Reviewing a minibinder against a Lactobacillaceae mRNA interferase

The starting design is an 82-residue helical minibinder that rests three of its helices against an mRNA interferase from Lactobacillaceae. All structures and binding effects described here are computed predictions, not laboratory measurements.

Target sequence: MQLHQGDIITVNFKDTEGHEQRGQRPALVVSDDHYNRFTRTVKVVAITSHGTDFPLHVVLPAGLQTFGQVLTEQERSIDPQAREVEFIERCPQEVLDKVLDLVTASY

Starting binder sequence: MTAEEFFREYIEIRKNGDPEEVFPPEKLAELYEFLAKLEKSPKFNKAMLIIDRHISKYLQGEISEEEALRRAVELGEKMLKQ

Modelled complex:
């Protein structure tokens, strides 16, 4: 499966750090398509329906299949061939742009 | 290979999209070896996202190649130090 920047996917997070990180969870692919091809990995930020009101969280708009907040402070690298990954939908460009700005703003 | 050499070649990948079409196999192996060094840093994920954002700005004409490269090398050097 080839993933692209802006894809909302499900990922099986086998990380044992905290219960909120276990199991199939939605995530947004934030890494560039050329980066993904070169490294054979993707970088994602988690999406949760249980997020708190926090400046680094981006609320997903109504009308999507995916509900919740994008946690821009929780970026991770995944190998999509080593994990169960399923495509859900494309993130609207305006939302993606805001997420990308926030992910990089802390530097 | 130095961080500067790596990121100059990485910018070429970002321009052309297929590293196997851009580089001979021996050069590509050198690039992957250097990438593996960067991946050891706990800062790797965030640093690479920032680097890619700057390279994207260069490709869109918003900043110079030299500015994008300088930022990439700066973050790359920090990753190599841990």
């Amino acid at each position: 499966m080839q993933l692209h920047q802006g894809d909302i996917i499900t990922v099986n997070f086998k990380d044992t750090e905290g219960h909120e990180q276990r199991g199939q969870r939605p995530a947004l692919v934030v890494s560039d398509d050329h980066y993904n091809r070169f490294t054979r990995t993707v970088k994602v930020v988690a999406i949760t329906s249980h997020g708190t009101d926090f400046p680094l969280h981006v609320v997903l708009p109504a009308g999507l299949q995916t509900f919740g907040q994008v946690l821009t402070e929780q970026e991770r690298s995944i190998d999509p061939q080593a994990r169960e990954v399923e495509f859900i939908e494309r993130c609207p460009q305006e939302v993606l742009d805001k997420v990308l700005d926030l992910v990089t703003a802390s530097y | 290979m130095t961080a500067e050499e790596f990121f100059r070649e990485y910018i070429e990948i970002r321009k052309n999209g297929d590293p196997e079409e851009v580089f001979p196999p021996e050069k590509l192996a050198e690039l992957y070896e250097f990438l593996a060094k960067l991946e050891k840093s706990p800062k790797f994920n965030k640093a690479m996202l920032i680097i890619d954002r700057h390279i994207s700005k260069y490709l869109q004409g918003e900043i110079s190649e030299e500015e994008a490269l300088r930022r990439a090398v700066e973050l790359g050097e920090k990753m190599l130090k841990q």

The binder's first two helices enclose target F38 with F6, Y10, I13, L31, Y32 and L35, while binder R14 and E20 form salt bridges with target D32 and R40. On the third helix, M48 lies against target Y35, L49 against target V30, S31, K43, E75 and V103, and I50 against target T104 and Y107. Binder R53 pairs with target D101. Each design below is made from the running best and compared with it.

Honestly, the F6L+R14Q+R53L mutant looks like a step backward in predicted binding. The model cannot place it reliably on the target. F6L shrinks a side chain touching target F38, and the other mutations remove the charges paired with target D32 and D101. Losing those salt bridges is a plausible cause, and the starting design remains the running best.

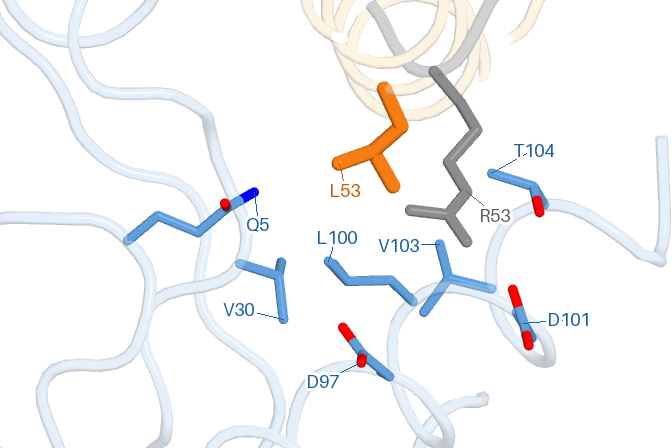
R53L near target L100, D101 and T104, with the old side chain gray, the new one orange and target residues blue. Throughout, dashed lines are the polar contacts of just the one model drawn; the discussion ignores those that don't recur across predictions.

With I13F+I50S, predicted affinity increases greatly. Binder F13 keeps the contact with target F38 and extends to target H34, as suits a larger, aromatic side chain. Binder S50 still touches target T104 and Y107, and adds a hydrogen bond to the Y107 backbone that isoleucine's side chain cannot make. Either mutation could account for the gain, and both are carried forward.

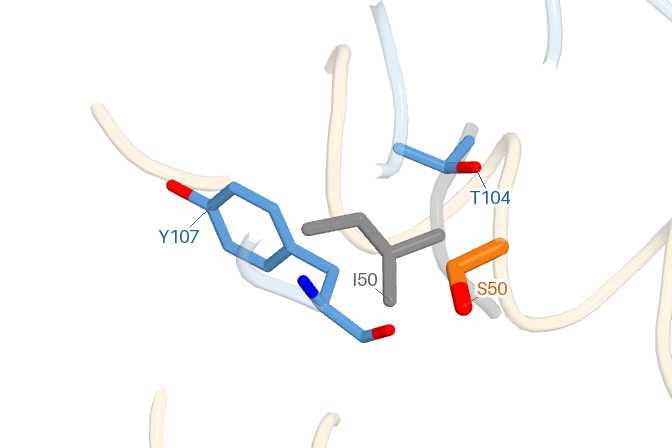
I50S beside target T104 and Y107.

Mutant Y32L+M48I has sharply diminished predicted binding. Binder L32 still touches target F38 but lacks the tyrosine's hydrogen bond to its backbone. Binder I48 keeps target Y35 and adds target K43, yet binder R53 loses its hydrogen bonds to target L100 and T104. Replacing flexible methionine with a branched residue may shift the third helix.

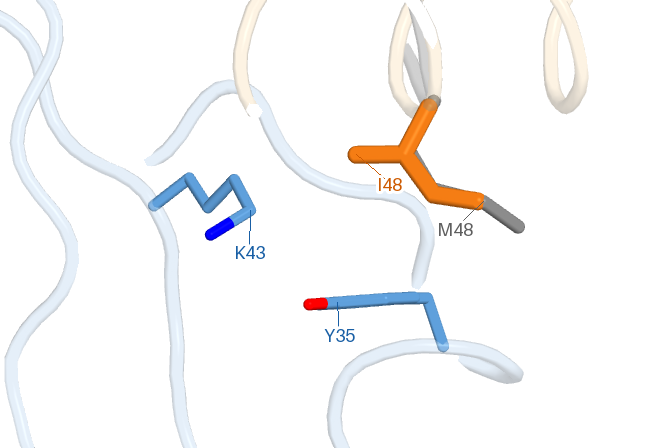
M48I beside target Y35 and K43.

The A47I+D52R mutant looks like a long step backward, with no dependable binding mode predicted. Binder D52 sits near the like-charged target D32, so reversing its charge is reasonable on paper. However, arginine is much longer, and isoleucine adds bulk where binder A47 meets target Y107. Crowding at either site could explain the loss.

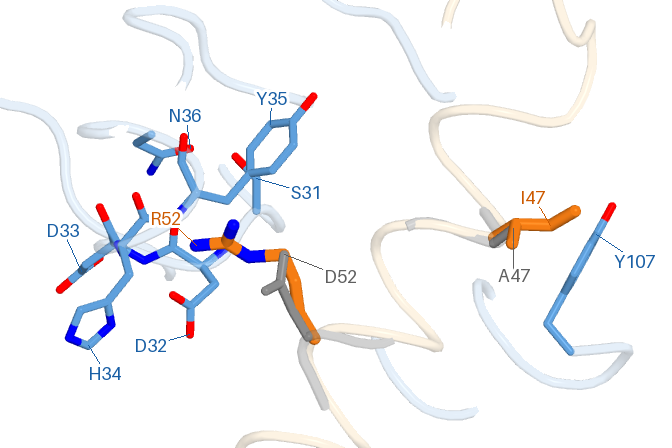
D52R and A47I laid onto the earlier design's pose, with target D32, Y35 and Y107.

With Y10F+F13I+N45H, affinity will probably fall steeply. The docking becomes uncertain. These mutations remove a hydroxyl beside target F38, give up the ring that reaches target H34, and replace an asparagine that hydrogen-bonds to target K43. Their separate costs cannot be told apart.

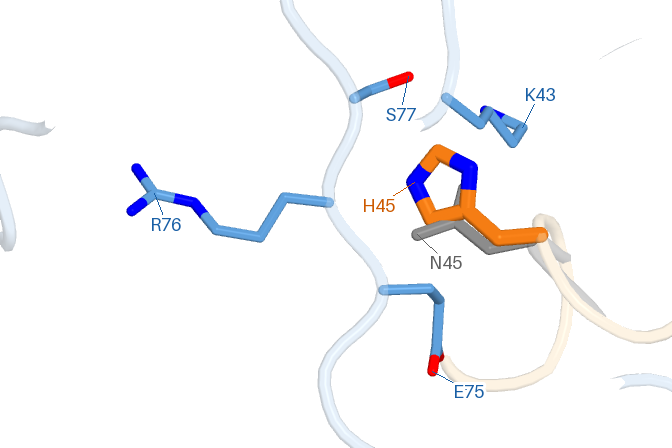
N45H laid onto the earlier design's pose, near target K43 and E75.

For F23V+F44L, modelled binding is greatly diminished. No convincing complex emerges. Binder F23 only grazes target F38, while binder F44 lies against target Y35 and K43. Both are loop residues, so smaller side chains might weaken the binder's own packing as well as the interface.

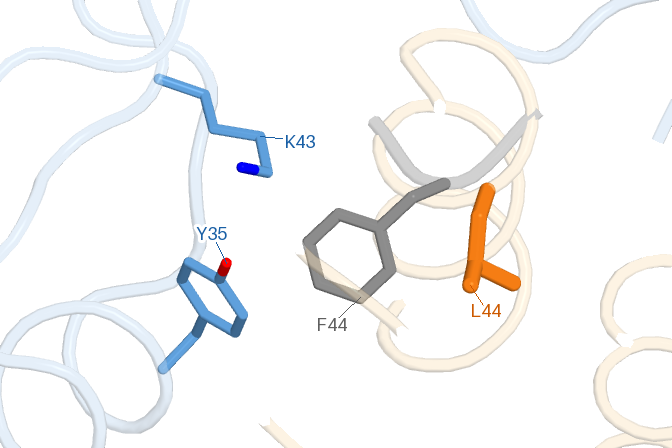
F44L laid onto the earlier design's pose, near target Y35 and K43.

Honestly, K46P+M48R+R53Q looks like a major setback in the prediction. The model finds no trustworthy placement. Proline replaces a lysine touching target E75 and Y107 and may distort the helix. Arginine brings a charge to the contact with target Y35, and glutamine cannot keep the salt bridge to target D101.

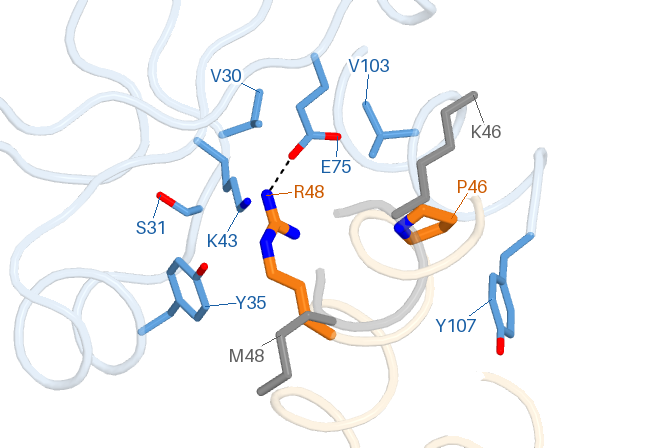
K46P and M48R near target Y35, K43, E75 and Y107.

In the case of L35Q+S50K, expected affinity decreases sharply. Again the bound position is unresolved. Glutamine puts a polar group into the hydrophobic cluster around target F38, and lysine puts a long, charged chain where serine fits against target T104 and Y107. Either could be a poor match.

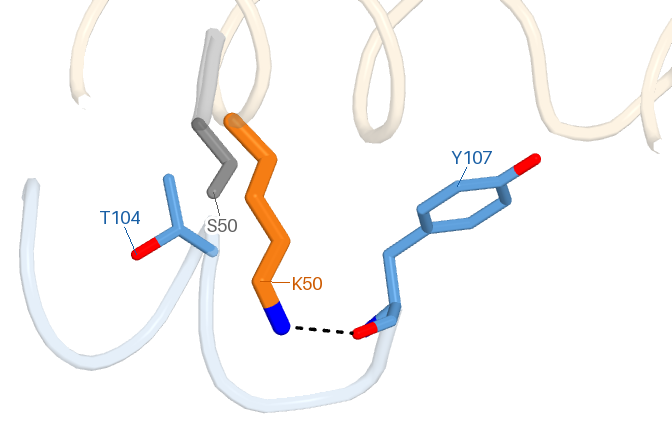
S50K beside target T104 and Y107.

Mutant K46R+L59Q shows enhanced predicted binding. Binder R46 keeps the lysine's contacts with target E75 and Y107, adding a salt bridge to E75 and hydrogen bonds to the backbone of target T72 and V103. Arginine's broad, charged tip is well suited to sharing hydrogen bonds this way. Binder Q59 only brushes target H34, where leucine had no steady contact. The contacts point toward R46, though it is not tested alone, and both mutations join the running best.

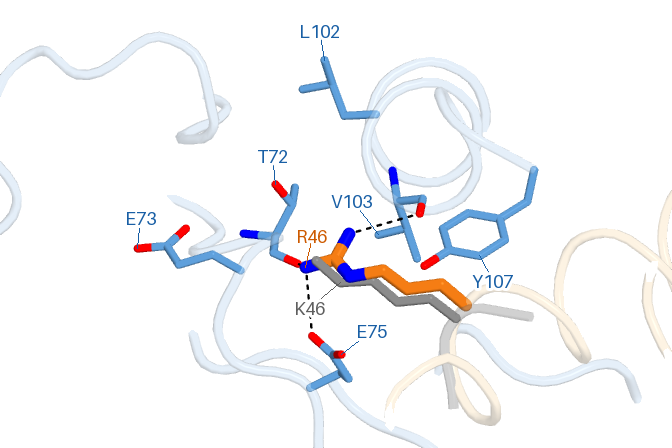
K46R among target T72, E75, V103 and Y107.

The G17Y+S50L mutant looks like a large step backward for predicted affinity. Binder Y17 rests against target R37, which glycine hardly reached, but the loop may need glycine's flexibility. Binder L50 keeps target T104 and Y107 while losing serine's hydrogen bond, and binder L49 loses target V103. The added bulk may be unsettling the fit.

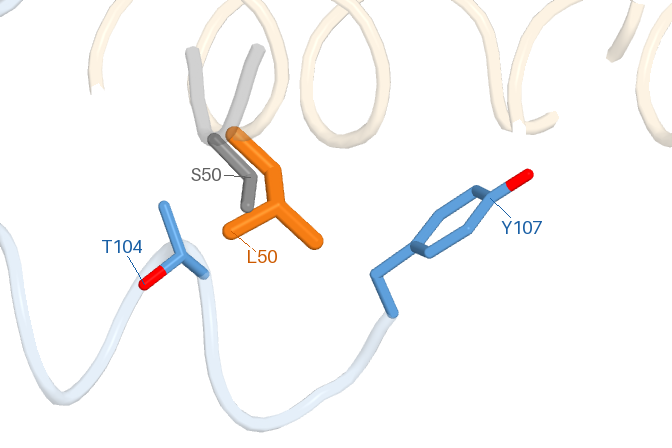
S50L beside target T104 and Y107.

With Y32K+F44L+S56H, affinity will probably increase. Binder K32 stays against target F38, although it gives up the backbone hydrogen bond and sits near the like-charged target R40. Binder L44 touches target Y107 where phenylalanine touched target Y35, and binder H56 has no steady contact. Elsewhere, binder E39 gains packing and a hydrogen bond with target Y35, and binder L28 reaches target F38. This rearrangement may supply the benefit, and all three mutations are kept. The result also suggests that F44L and the missing Y32 hydrogen bond do not by themselves explain the earlier losses.

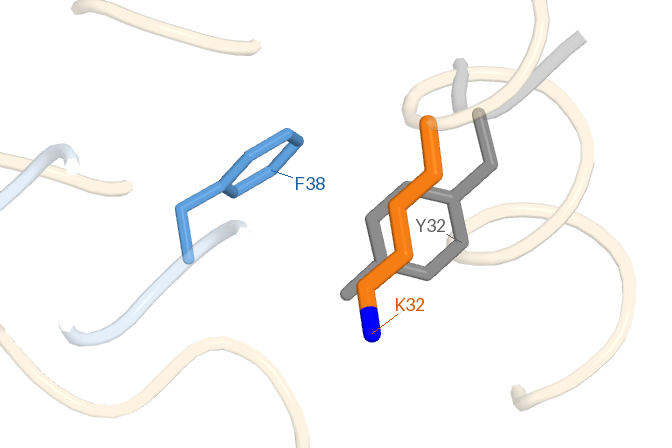
Y32K beside target F38.

For mutant L44I+M48L, predicted binding is severely diminished. The model cannot settle on a complex. Both mutations keep hydrophobic character but alter the shapes presented to target Y107 and Y35, respectively. That suggests shape matters here, and that methionine's slender chain may be hard to replace at binder position 48.

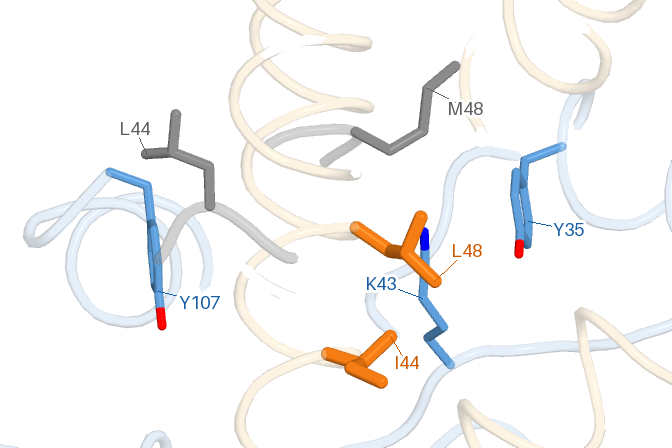
M48L and L44I near target Y35, K43 and Y107.

Honestly, F13L+L35I looks like a substantial step backward in the model. Both new side chains touch target F38, but binder L13 does not reach target H34. Binder L28 also loses target F38, and binder E39 no longer packs against target Y35. Like isoleucine before it, leucine at position 13 seems to cover less of this patch than phenylalanine, although L35I may share the cost.

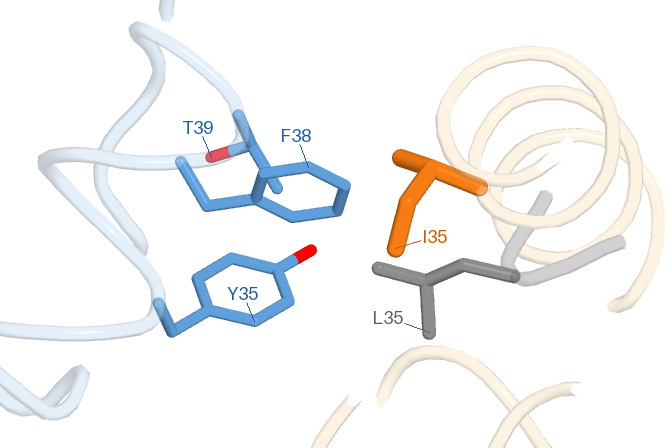
L35I near target Y35, F38 and T39.

In the event of Y10F+S50V, affinity is expected to drop considerably. Binder F10 adds target Y35 to its contact with F38, and binder V50 touches target Y107 as well as T104, serine's only partner in the running best. Despite that extra packing, binder R53 loses its hydrogen bonds to target L100 and T104. A branched residue one turn from R53 may disturb its seating.

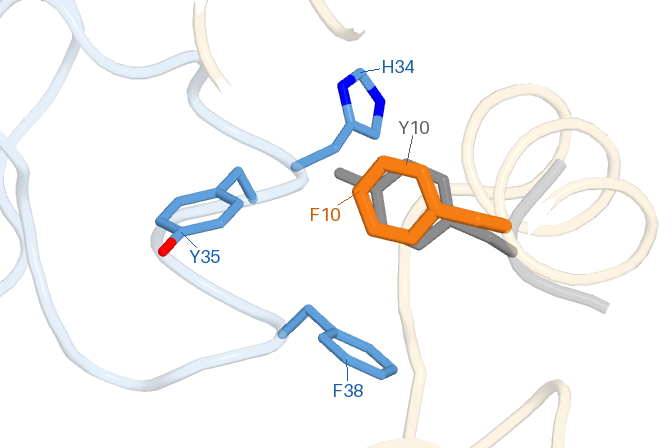
Y10F near target H34, Y35 and F38.

Mutant Y10F+L75N has much weaker predicted binding. Its placement is unreliable. Binder L75, on the fourth helix, scarcely reaches target Y107, so asparagine may do more harm to the binder's fold than to the interface. Y10F again accompanies a loss, which hints at a role for the hydroxyl, though the mutation never appears alone.

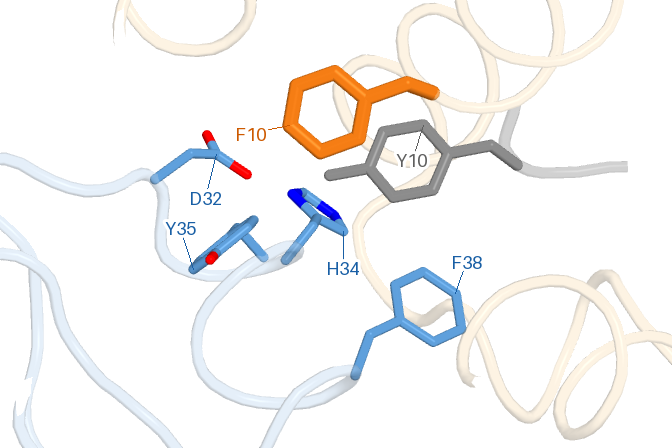
Y10F with target D32, H34, Y35 and F38.

The L44K+L49R+R53Q mutant looks like a major step backward, with no credible bound structure predicted. Lysine replaces the hydrophobic contact with target Y107, and arginine must fit where leucine sits among target V30, S31, V103 and the positively charged K43. R53Q also removes the salt bridge to target D101. Any of these could be costly.

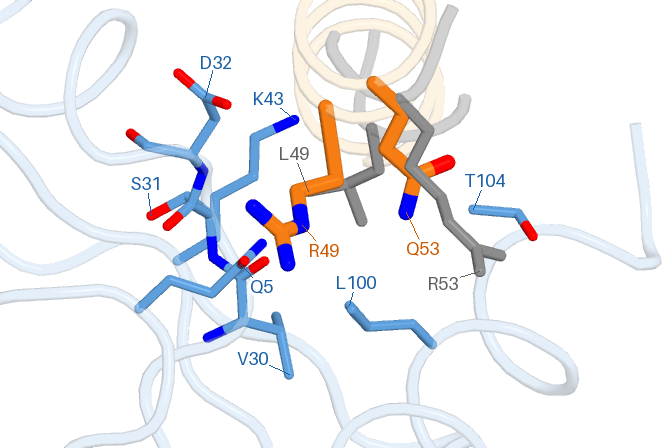
L49R and R53Q laid onto the earlier design's pose, near target V30, K43, L100 and T104.

With E39Q+D52S, affinity will probably decrease a great deal. Binder E39 hydrogen-bonds to target Y35 and forms a salt bridge with target K43, whereas Q39 merely grazes target T41. Binder S52 removes the like charge beside target D32 but makes little contact. Binder L28 and K32 lose target F38, and binder L44 loses target Y107, so losing the glutamate may outweigh any relief from repulsion.

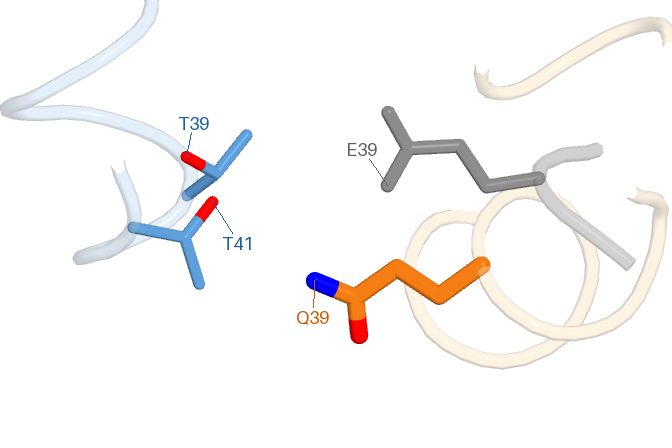
E39Q with the old binder laid onto the new pose, near target T39 and T41.

The best design overall carries I13F+Y32K+F44L+K46R+I50S+S56H+L59Q. It is predicted to bind far better than the starting design, and its interface is modelled with confidence.

Final binder sequence: MTAEEFFREYIEFRKNGDPEEVFPPEKLAELKEFLAKLEKSPKLNRAMLSIDRHIHKYQQGEISEEEALRRAVELGEKMLKQ

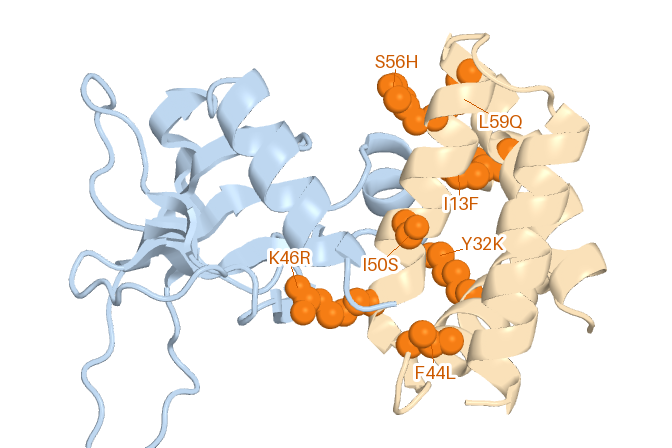
The whole final complex, with the target pale blue, the binder pale orange and side chains that differ from the start as orange spheres.

Although no mutation is tested alone, the predictions favor a largely hydrophobic enclosure for target F38, built from binder Y10, F13, L28 and L35, with the ring at position 13 also covering target H34. They favor flexible M48 against target Y35, hydrophobic L49 against target V30 and V103, and L44 with a small A47 beside target Y107. Binder position 50, against target T104, does best as a small, polar serine.

Around this packing, the predictions favor charged side chains with specific partners: binder R14 with target D32, E20 with target R40, E39 with target Y35 and K43, R46 with the target T72 backbone, and R53 with target L100, D101 and T104. They disfavor designs that neutralize binder position 39 or 53, enlarge position 47 or 50, replace M48, or put polar side chains at positions 35 and 49. Even swaps between similar hydrophobic residues deserve caution, and extra packing alone is a poor guide to predicted affinity.